User: How can a small helical binder cover a surface where exposed aromatic and aliphatic side chains sit among acidic groups and open backbone? The target is the ribosomal silencing factor RsfS from Alphaproteobacteria.

Target sequence: MQPRDSADVVLDLILKRLDDMKAEETVTIDLRGKSAFSDYMVITTGRSNRHVGSLAETVAKGLKESGNKKLHIEGLPNCDWVLIDTGEVIVHVFRPEVREFYNLERLWTQSPGDDKIELKAV

Starting minibinder, 63 residues: MSEEEEEELMRMRHEAVRNFHEAFSAILKLGRAGGGYSREEIQEMFEQVYEEFMYTMEEIASR

Model: It has to bury the greasy groups while giving polar ones partners to replace the water they lose. Every structure and binding outcome here comes from prediction, and none from measurement. Each step mutates the working design, the best binder so far.

User: Tell me what S25->M/Q43->V/M57->F does to affinity for the target.

Model: It lowers predicted affinity sharply, so the starting design stays. M25 in helix 1 settles against target W81, while in helix 2, V43 meets target Y102 and F57 keeps the contact with target F37. Binder E58, however, loses its hydrogen bond to target S35. No single mutation can be blamed.

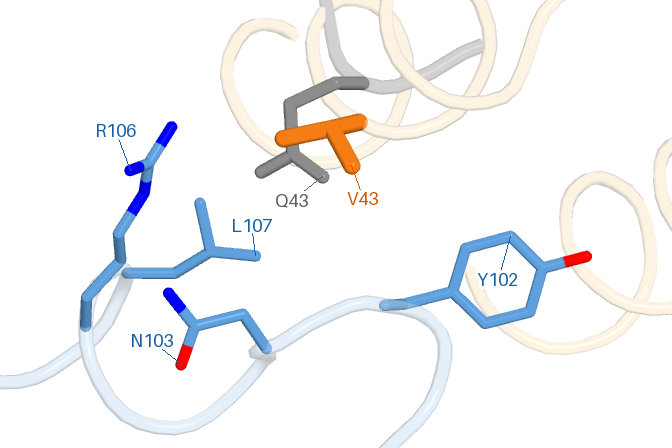
Q43->V near target Y102, N103, R106 and L107, with the old side chain gray, the new one orange and target residues blue. Only one of the repeated predictions is pictured each time, with dashes for its possible hydrogen bonds; the text counts only contacts that most of the models share.

User: Is it true that H21->F/E47->R/A61->K would leave binding unaffected?

Model: No, predicted binding drops steeply. In helix 1, F21 still covers target E74 and W81, but cannot make histidine's hydrogen bond to the W81 backbone. In helix 2, R47 stays on target L107, and K61 gives up alanine's contact with target F37. Either loss could matter.

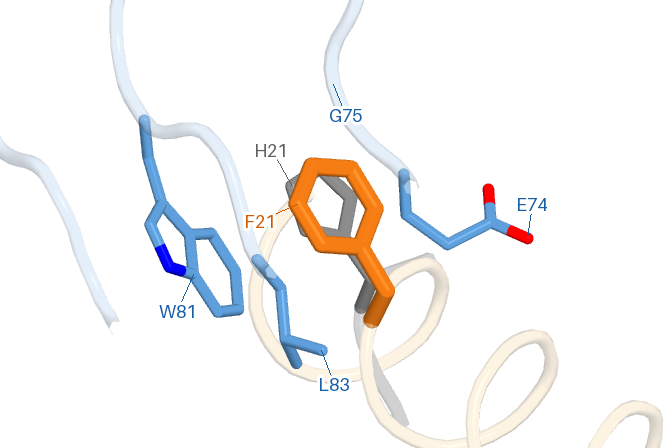
H21->F beside target E74, G75, W81 and L83.

User: Before I put R13->L/H21->W on the order sheet, does it hurt binding?

Model: Yes, predicted binding suffers badly. R13 in helix 1 normally forms a salt bridge with target D85 and hydrogen bonds to target S38 and the F37 and G87 backbones. Leucine can supply none of these, although the mutant's placement is too uncertain to read new contacts.

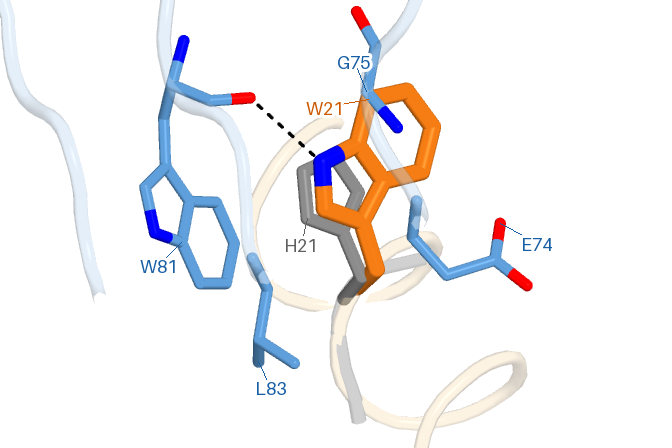
H21->W with target E74, G75, W81 and L83.

User: What does H21->Y/E47->R do to affinity?

Model: It leaves predicted affinity about unchanged, and neither mutation is kept. Y21 preserves the hydrogen bond to the target W81 backbone and also reaches target G75. R47 lies against target L107 as glutamate does, suggesting that this contact cares little about charge.

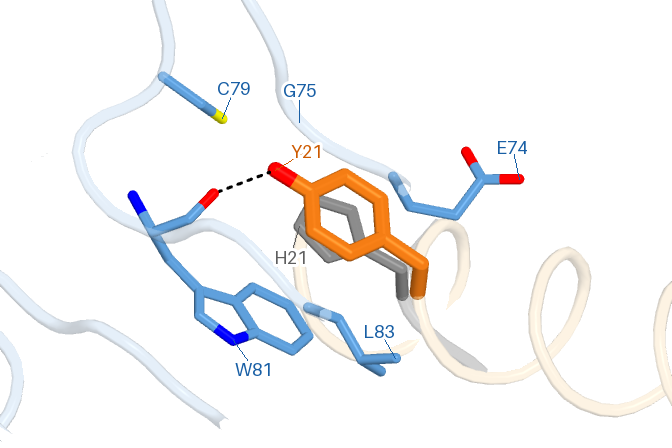
H21->Y among target E74, G75, C79, W81 and L83.

User: Would F24->M leave binding unaffected?

Model: No, predicted binding rises, and M24 enters the working design. Phenylalanine at this helix 1 position touches target W81, L104 and L107. Methionine keeps W81 and trades the leucines for target Y102, which also hydrogen bonds to its backbone. A flexible chain probably fits better between the two aromatic rings.

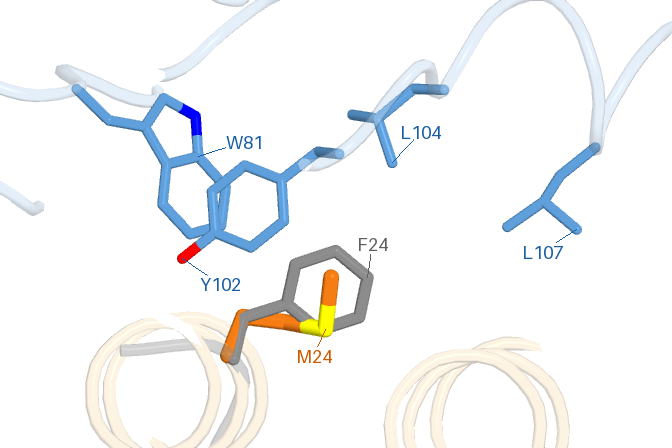
F24->M amid target W81, Y102, L104 and L107.

User: Before I order Y50->L, does it hurt binding?

Model: No, it is predicted to be essentially neutral, and Y50 stays. From helix 2, tyrosine rests on target L107 and W108, whereas leucine reaches only L107. The W108 contact seems dispensable here.

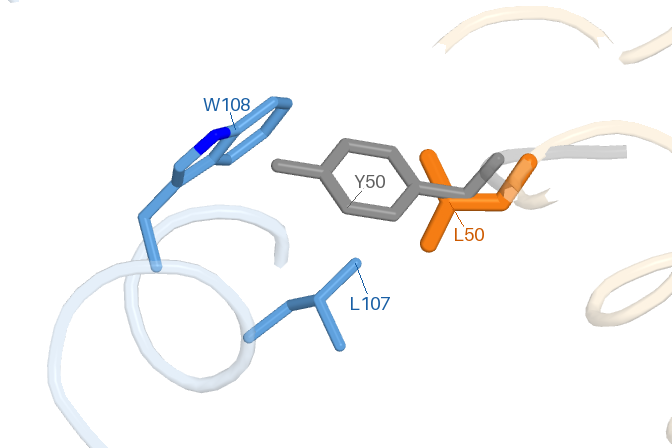
Y50->L next to target L107 and W108.

User: Tell me how R13->M/F46->Y affects affinity.

Model: It lowers modelled affinity greatly. M13 only grazes target F37, and arginine's whole polar network disappears. In helix 2, Y46 leaves target L107 and gains hydrogen bonds to the target F101 and Y102 backbones. Losing arginine is the likelier cause, though it is not tested alone.

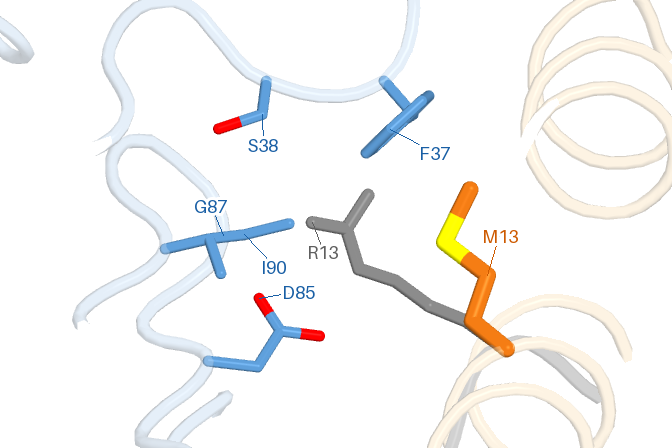
R13->M near target F37, S38, D85, G87 and I90.

User: Is it true that F46->K/E51->G would make no difference to binding?

Model: No, binding is predicted to rise, and both mutations carry forward. F46 touches target Y102 and L107, while K46 lies along target F101 and Y102 and hydrogen bonds to the F101 backbone. Lysine's greasy stem and polar tip plausibly suit that spot. Position 51, also in helix 2, goes from no stable contact to brushing target L119, and its share of the gain is unknown.

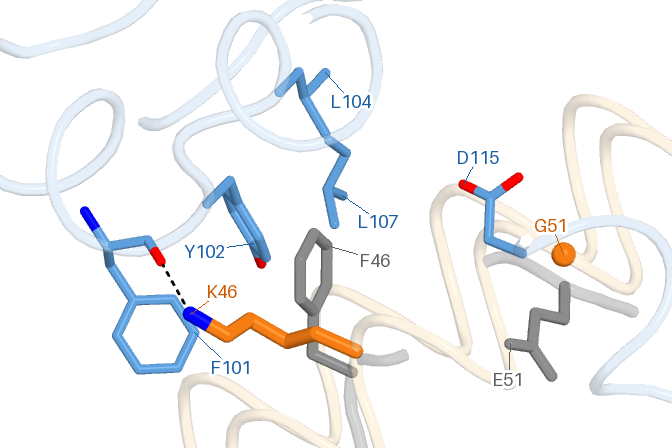
F46->K/E51->G with target F101, Y102, L104, L107 and D115.

User: Before R13->L/M24->W goes on the order sheet, does binding suffer?

Model: Yes, severely in the prediction, which finds no reliable binding arrangement. Leucine again cannot pair with target D85, and tryptophan may be too bulky for methionine's place by target W81 and Y102. Both explanations are inferences from chemistry.

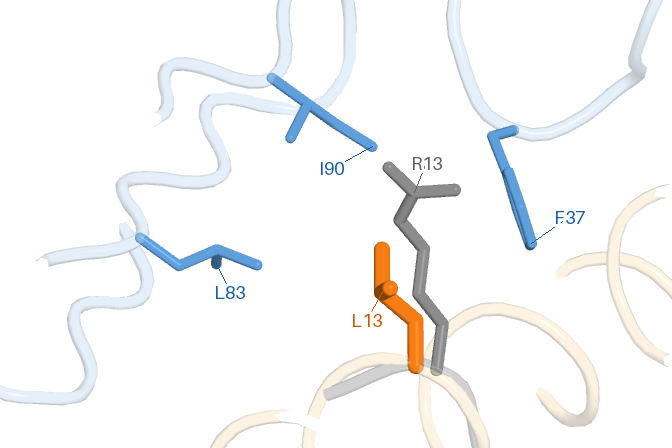
R13->L near target F37, L83 and I90, with the old binder laid onto the new pose.

User: What happens to affinity with F20->W/L28->E?

Model: Predicted affinity falls. Both sit in helix 1. W20 keeps target W81 and L83 and adds H92 and L104, while E28 stays on target F101 and Y102. Binder S25, I27 and K46 each lose a contact with that aromatic pair. The larger ring may displace the helix, or a carboxylate may suit leucine's nonpolar seat poorly.

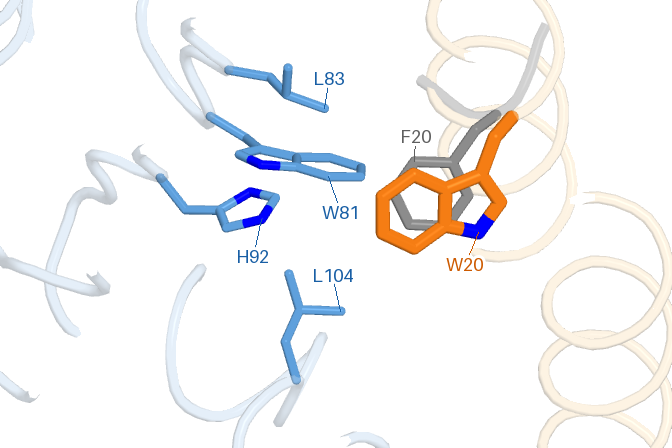
F20->W against target W81, L83, H92 and L104.

User: Is binding unaffected by M10->L/L28->R/G31->A?

Model: No, computed binding improves, and all three helix 1 mutations join the working design. L10 touches target K70 as methionine does. R28 keeps target F101 and Y102, adds V98 and forms a salt bridge with target D80. A31 sets a methyl group on F101, where glycine has no steady contact. The new charge pair and the extra packing may both contribute.

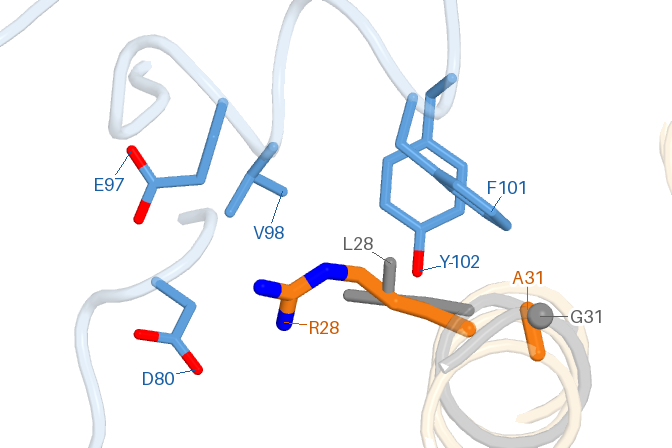
L28->R/G31->A by target D80, E97, V98, F101 and Y102.

User: Before I order S25->K/E47->K/E58->N, does it cost any binding?

Model: No, it is essentially neutral in the model and is not adopted. Position 25 bonds to target Y102 through its backbone, which lysine preserves. K47 only skims target L107 and Q110. In helix 2, N58 loses glutamate's hydrogen bond to target S35 but holds the one to the A36 backbone.

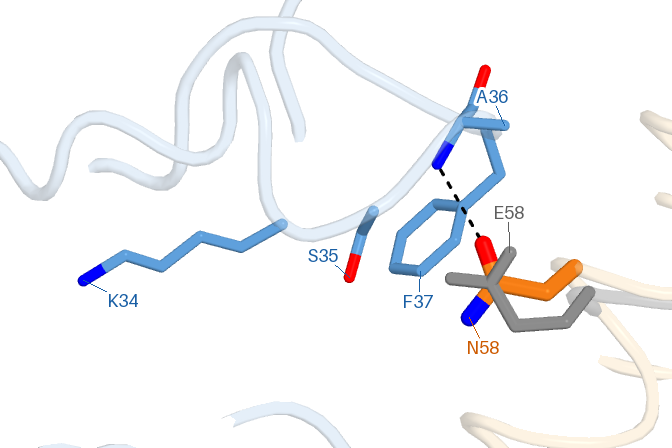
E58->N alongside target K34, S35, A36 and F37.

User: Tell me what E58->D alone does to affinity.

Model: It leaves expected affinity much the same, so E58 remains. The shorter acid also drops the hydrogen bond to target S35 while keeping the A36 backbone bond and the contact with F37. The S35 bond therefore appears to add little.

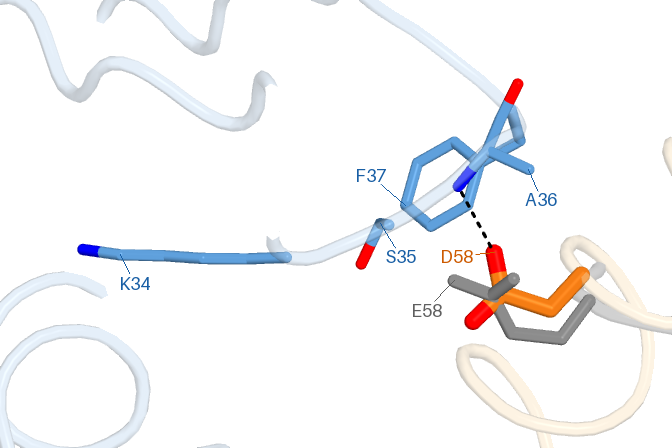
E58->D alongside target K34, S35, A36 and F37.

User: Is it true that M24->Q/R28->M/Y50->S would leave binding unaffected?

Model: Yes, predicted binding is essentially unaffected, and the working design stands. Q24 reproduces methionine's contacts with target W81 and Y102. M28 loses the salt bridge to target D80 but still covers V98, F101 and Y102, and S50 largely lets go of target L107 and W108. Long, flexible shapes may matter more than charge at binder positions 24 and 28.

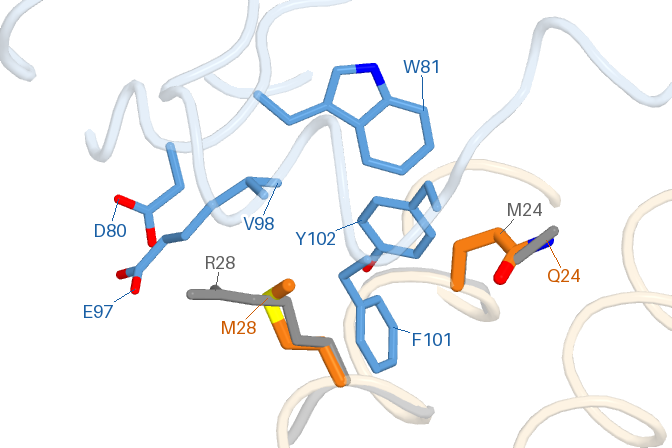
M24->Q/R28->M among target D80, W81, V98, F101 and Y102.

User: If I order H21->W/E44->N/M57->V, does binding suffer?

Model: No, the prediction is about level, and the set is left out. W21 retains the hydrogen bond to the target W81 backbone and spreads onto G75 and L83. V57 still meets target F37, and helix 2 position 44 has no lasting contact either way. Tolerance of W21 here points to R13->L as the trouble in their earlier pairing.

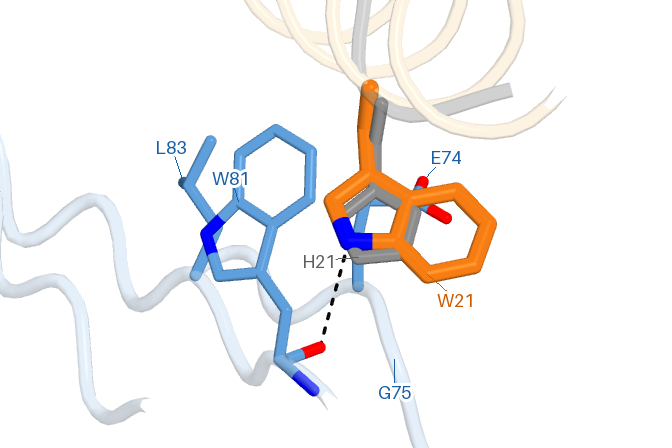
H21->W beside target E74, G75, W81 and L83.

User: What does L10->Q/M24->F/R28->L do to affinity?

Model: It lowers predicted affinity. Q10 adds a hydrogen bond to the target K70 backbone and F24 adds target L104, while L28 keeps its packing but loses the salt bridge to target D80. Restoring the starting residues at 24 and 28 plausibly undoes earlier gains, despite the added contacts.

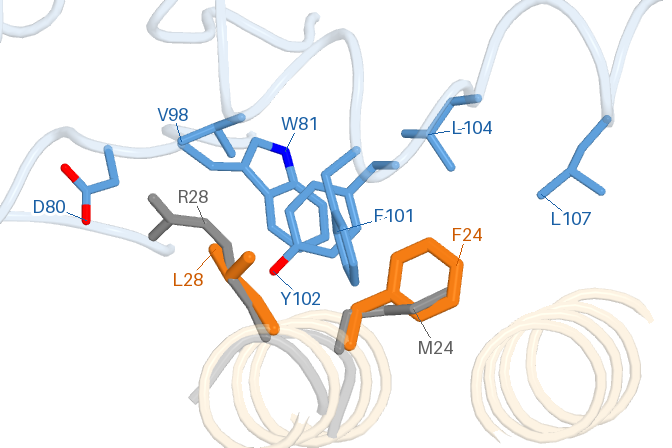
M24->F/R28->L near target D80, W81, F101, Y102 and L104.

User: Would V17->N/R28->Y/E40->F leave binding as it is?

Model: No, modelled binding drops. V17 in helix 1 sits on the target's strand residues H72, L83 and D85. Asparagine hydrogen bonds to D85 but loses H72, and burying its amide may be costly. Y28 keeps the packing without the bridge to target D80, and helix 2 position 40 stays out of steady contact. The effects cannot be separated.

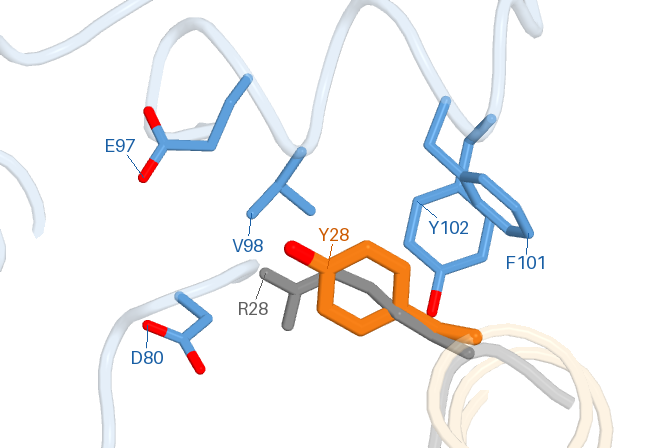
R28->Y with target D80, E97, V98, F101 and Y102.

User: Before I put H21->N on the order sheet, does it hurt?

Model: Yes, predicted binding suffers greatly. Asparagine still touches target E74 but loses both the packing against target W81 and the hydrogen bond to its backbone. Since tyrosine and tryptophan can be tolerated, this position seems to need a ring that can also hydrogen bond.

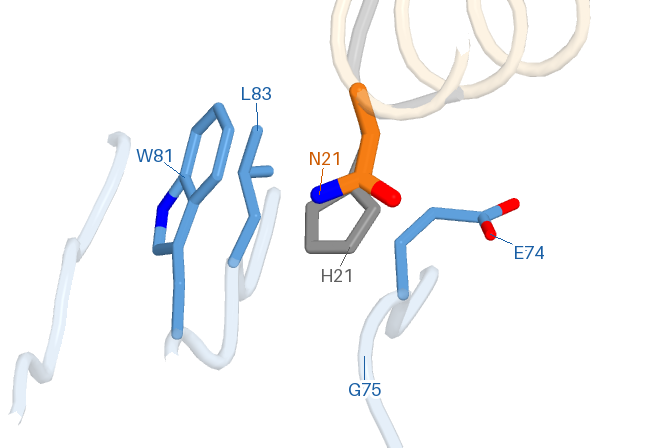
H21->N facing target E74, G75, W81 and L83.

User: Tell me what H14->L/H21->Y does to affinity.

Model: It lowers predicted affinity sharply. L14 in helix 1 stays on target H72 but loses histidine's hydrogen bond to the target K70 backbone, and binder V17, S25 and I27 lose contacts too. Y21 keeps its bond to target W81, as in the earlier neutral step, so H14->L is the stronger suspect.

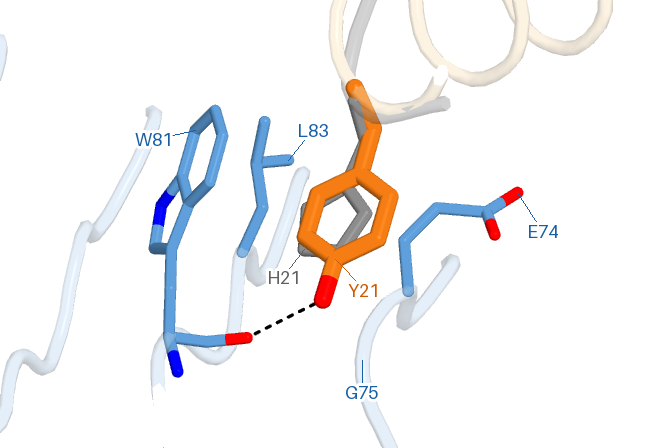
H21->Y facing target E74, G75, W81 and L83.

User: Which design comes out best, and what does this target want?

Model: The best carries M10->L/F24->M/L28->R/G31->A/F46->K/E51->G. It is predicted to bind far better than the start, with a confidently modelled interface.

Final sequence: MSEEEEEELLRMRHEAVRNFHEAMSAIRKLARAGGGYSREEIQEMKEQVYGEFMYTMEEIASR

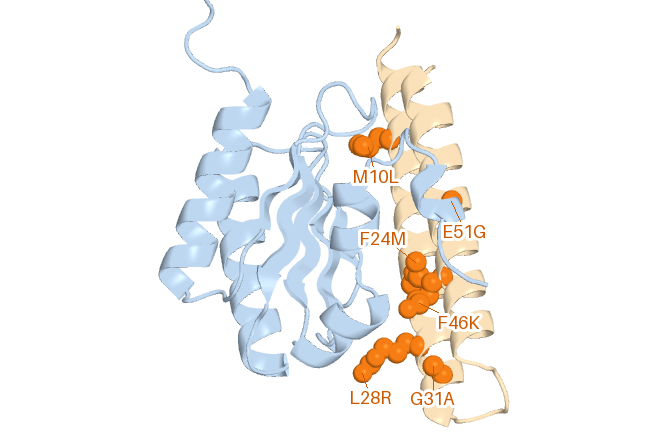
The final complex, with the target pale blue, the binder pale orange and side chains that differ from the start as orange spheres.

The predictions favor polar anchors along binder helix 1: arginine at 13 for target D85 and the nearby backbone, histidine at 14 for the target K70 backbone, and a hydrogen-bonding ring at 21 for target W81. Between them, nonpolar V17 and F20 cover the target's strands around L83.

Around target F101 and Y102, they favor long, flexible binder side chains, with methionine at 24, arginine at 28 and lysine at 46, plus a small alanine at 31. Of these, only M24 shows its benefit in isolation. Binder M54, M57, E58 and A61 cover the target's F37 loop, and helix 2 tolerates some variation at 47, 50 and 58.

The predictions argue against nonpolar replacements at 13 or 14 and against any residue at 21 that loses the backbone bond. More tentatively, they disfavor a polar residue at 17, bulkier rings at 20 or 24, and an acid at 28.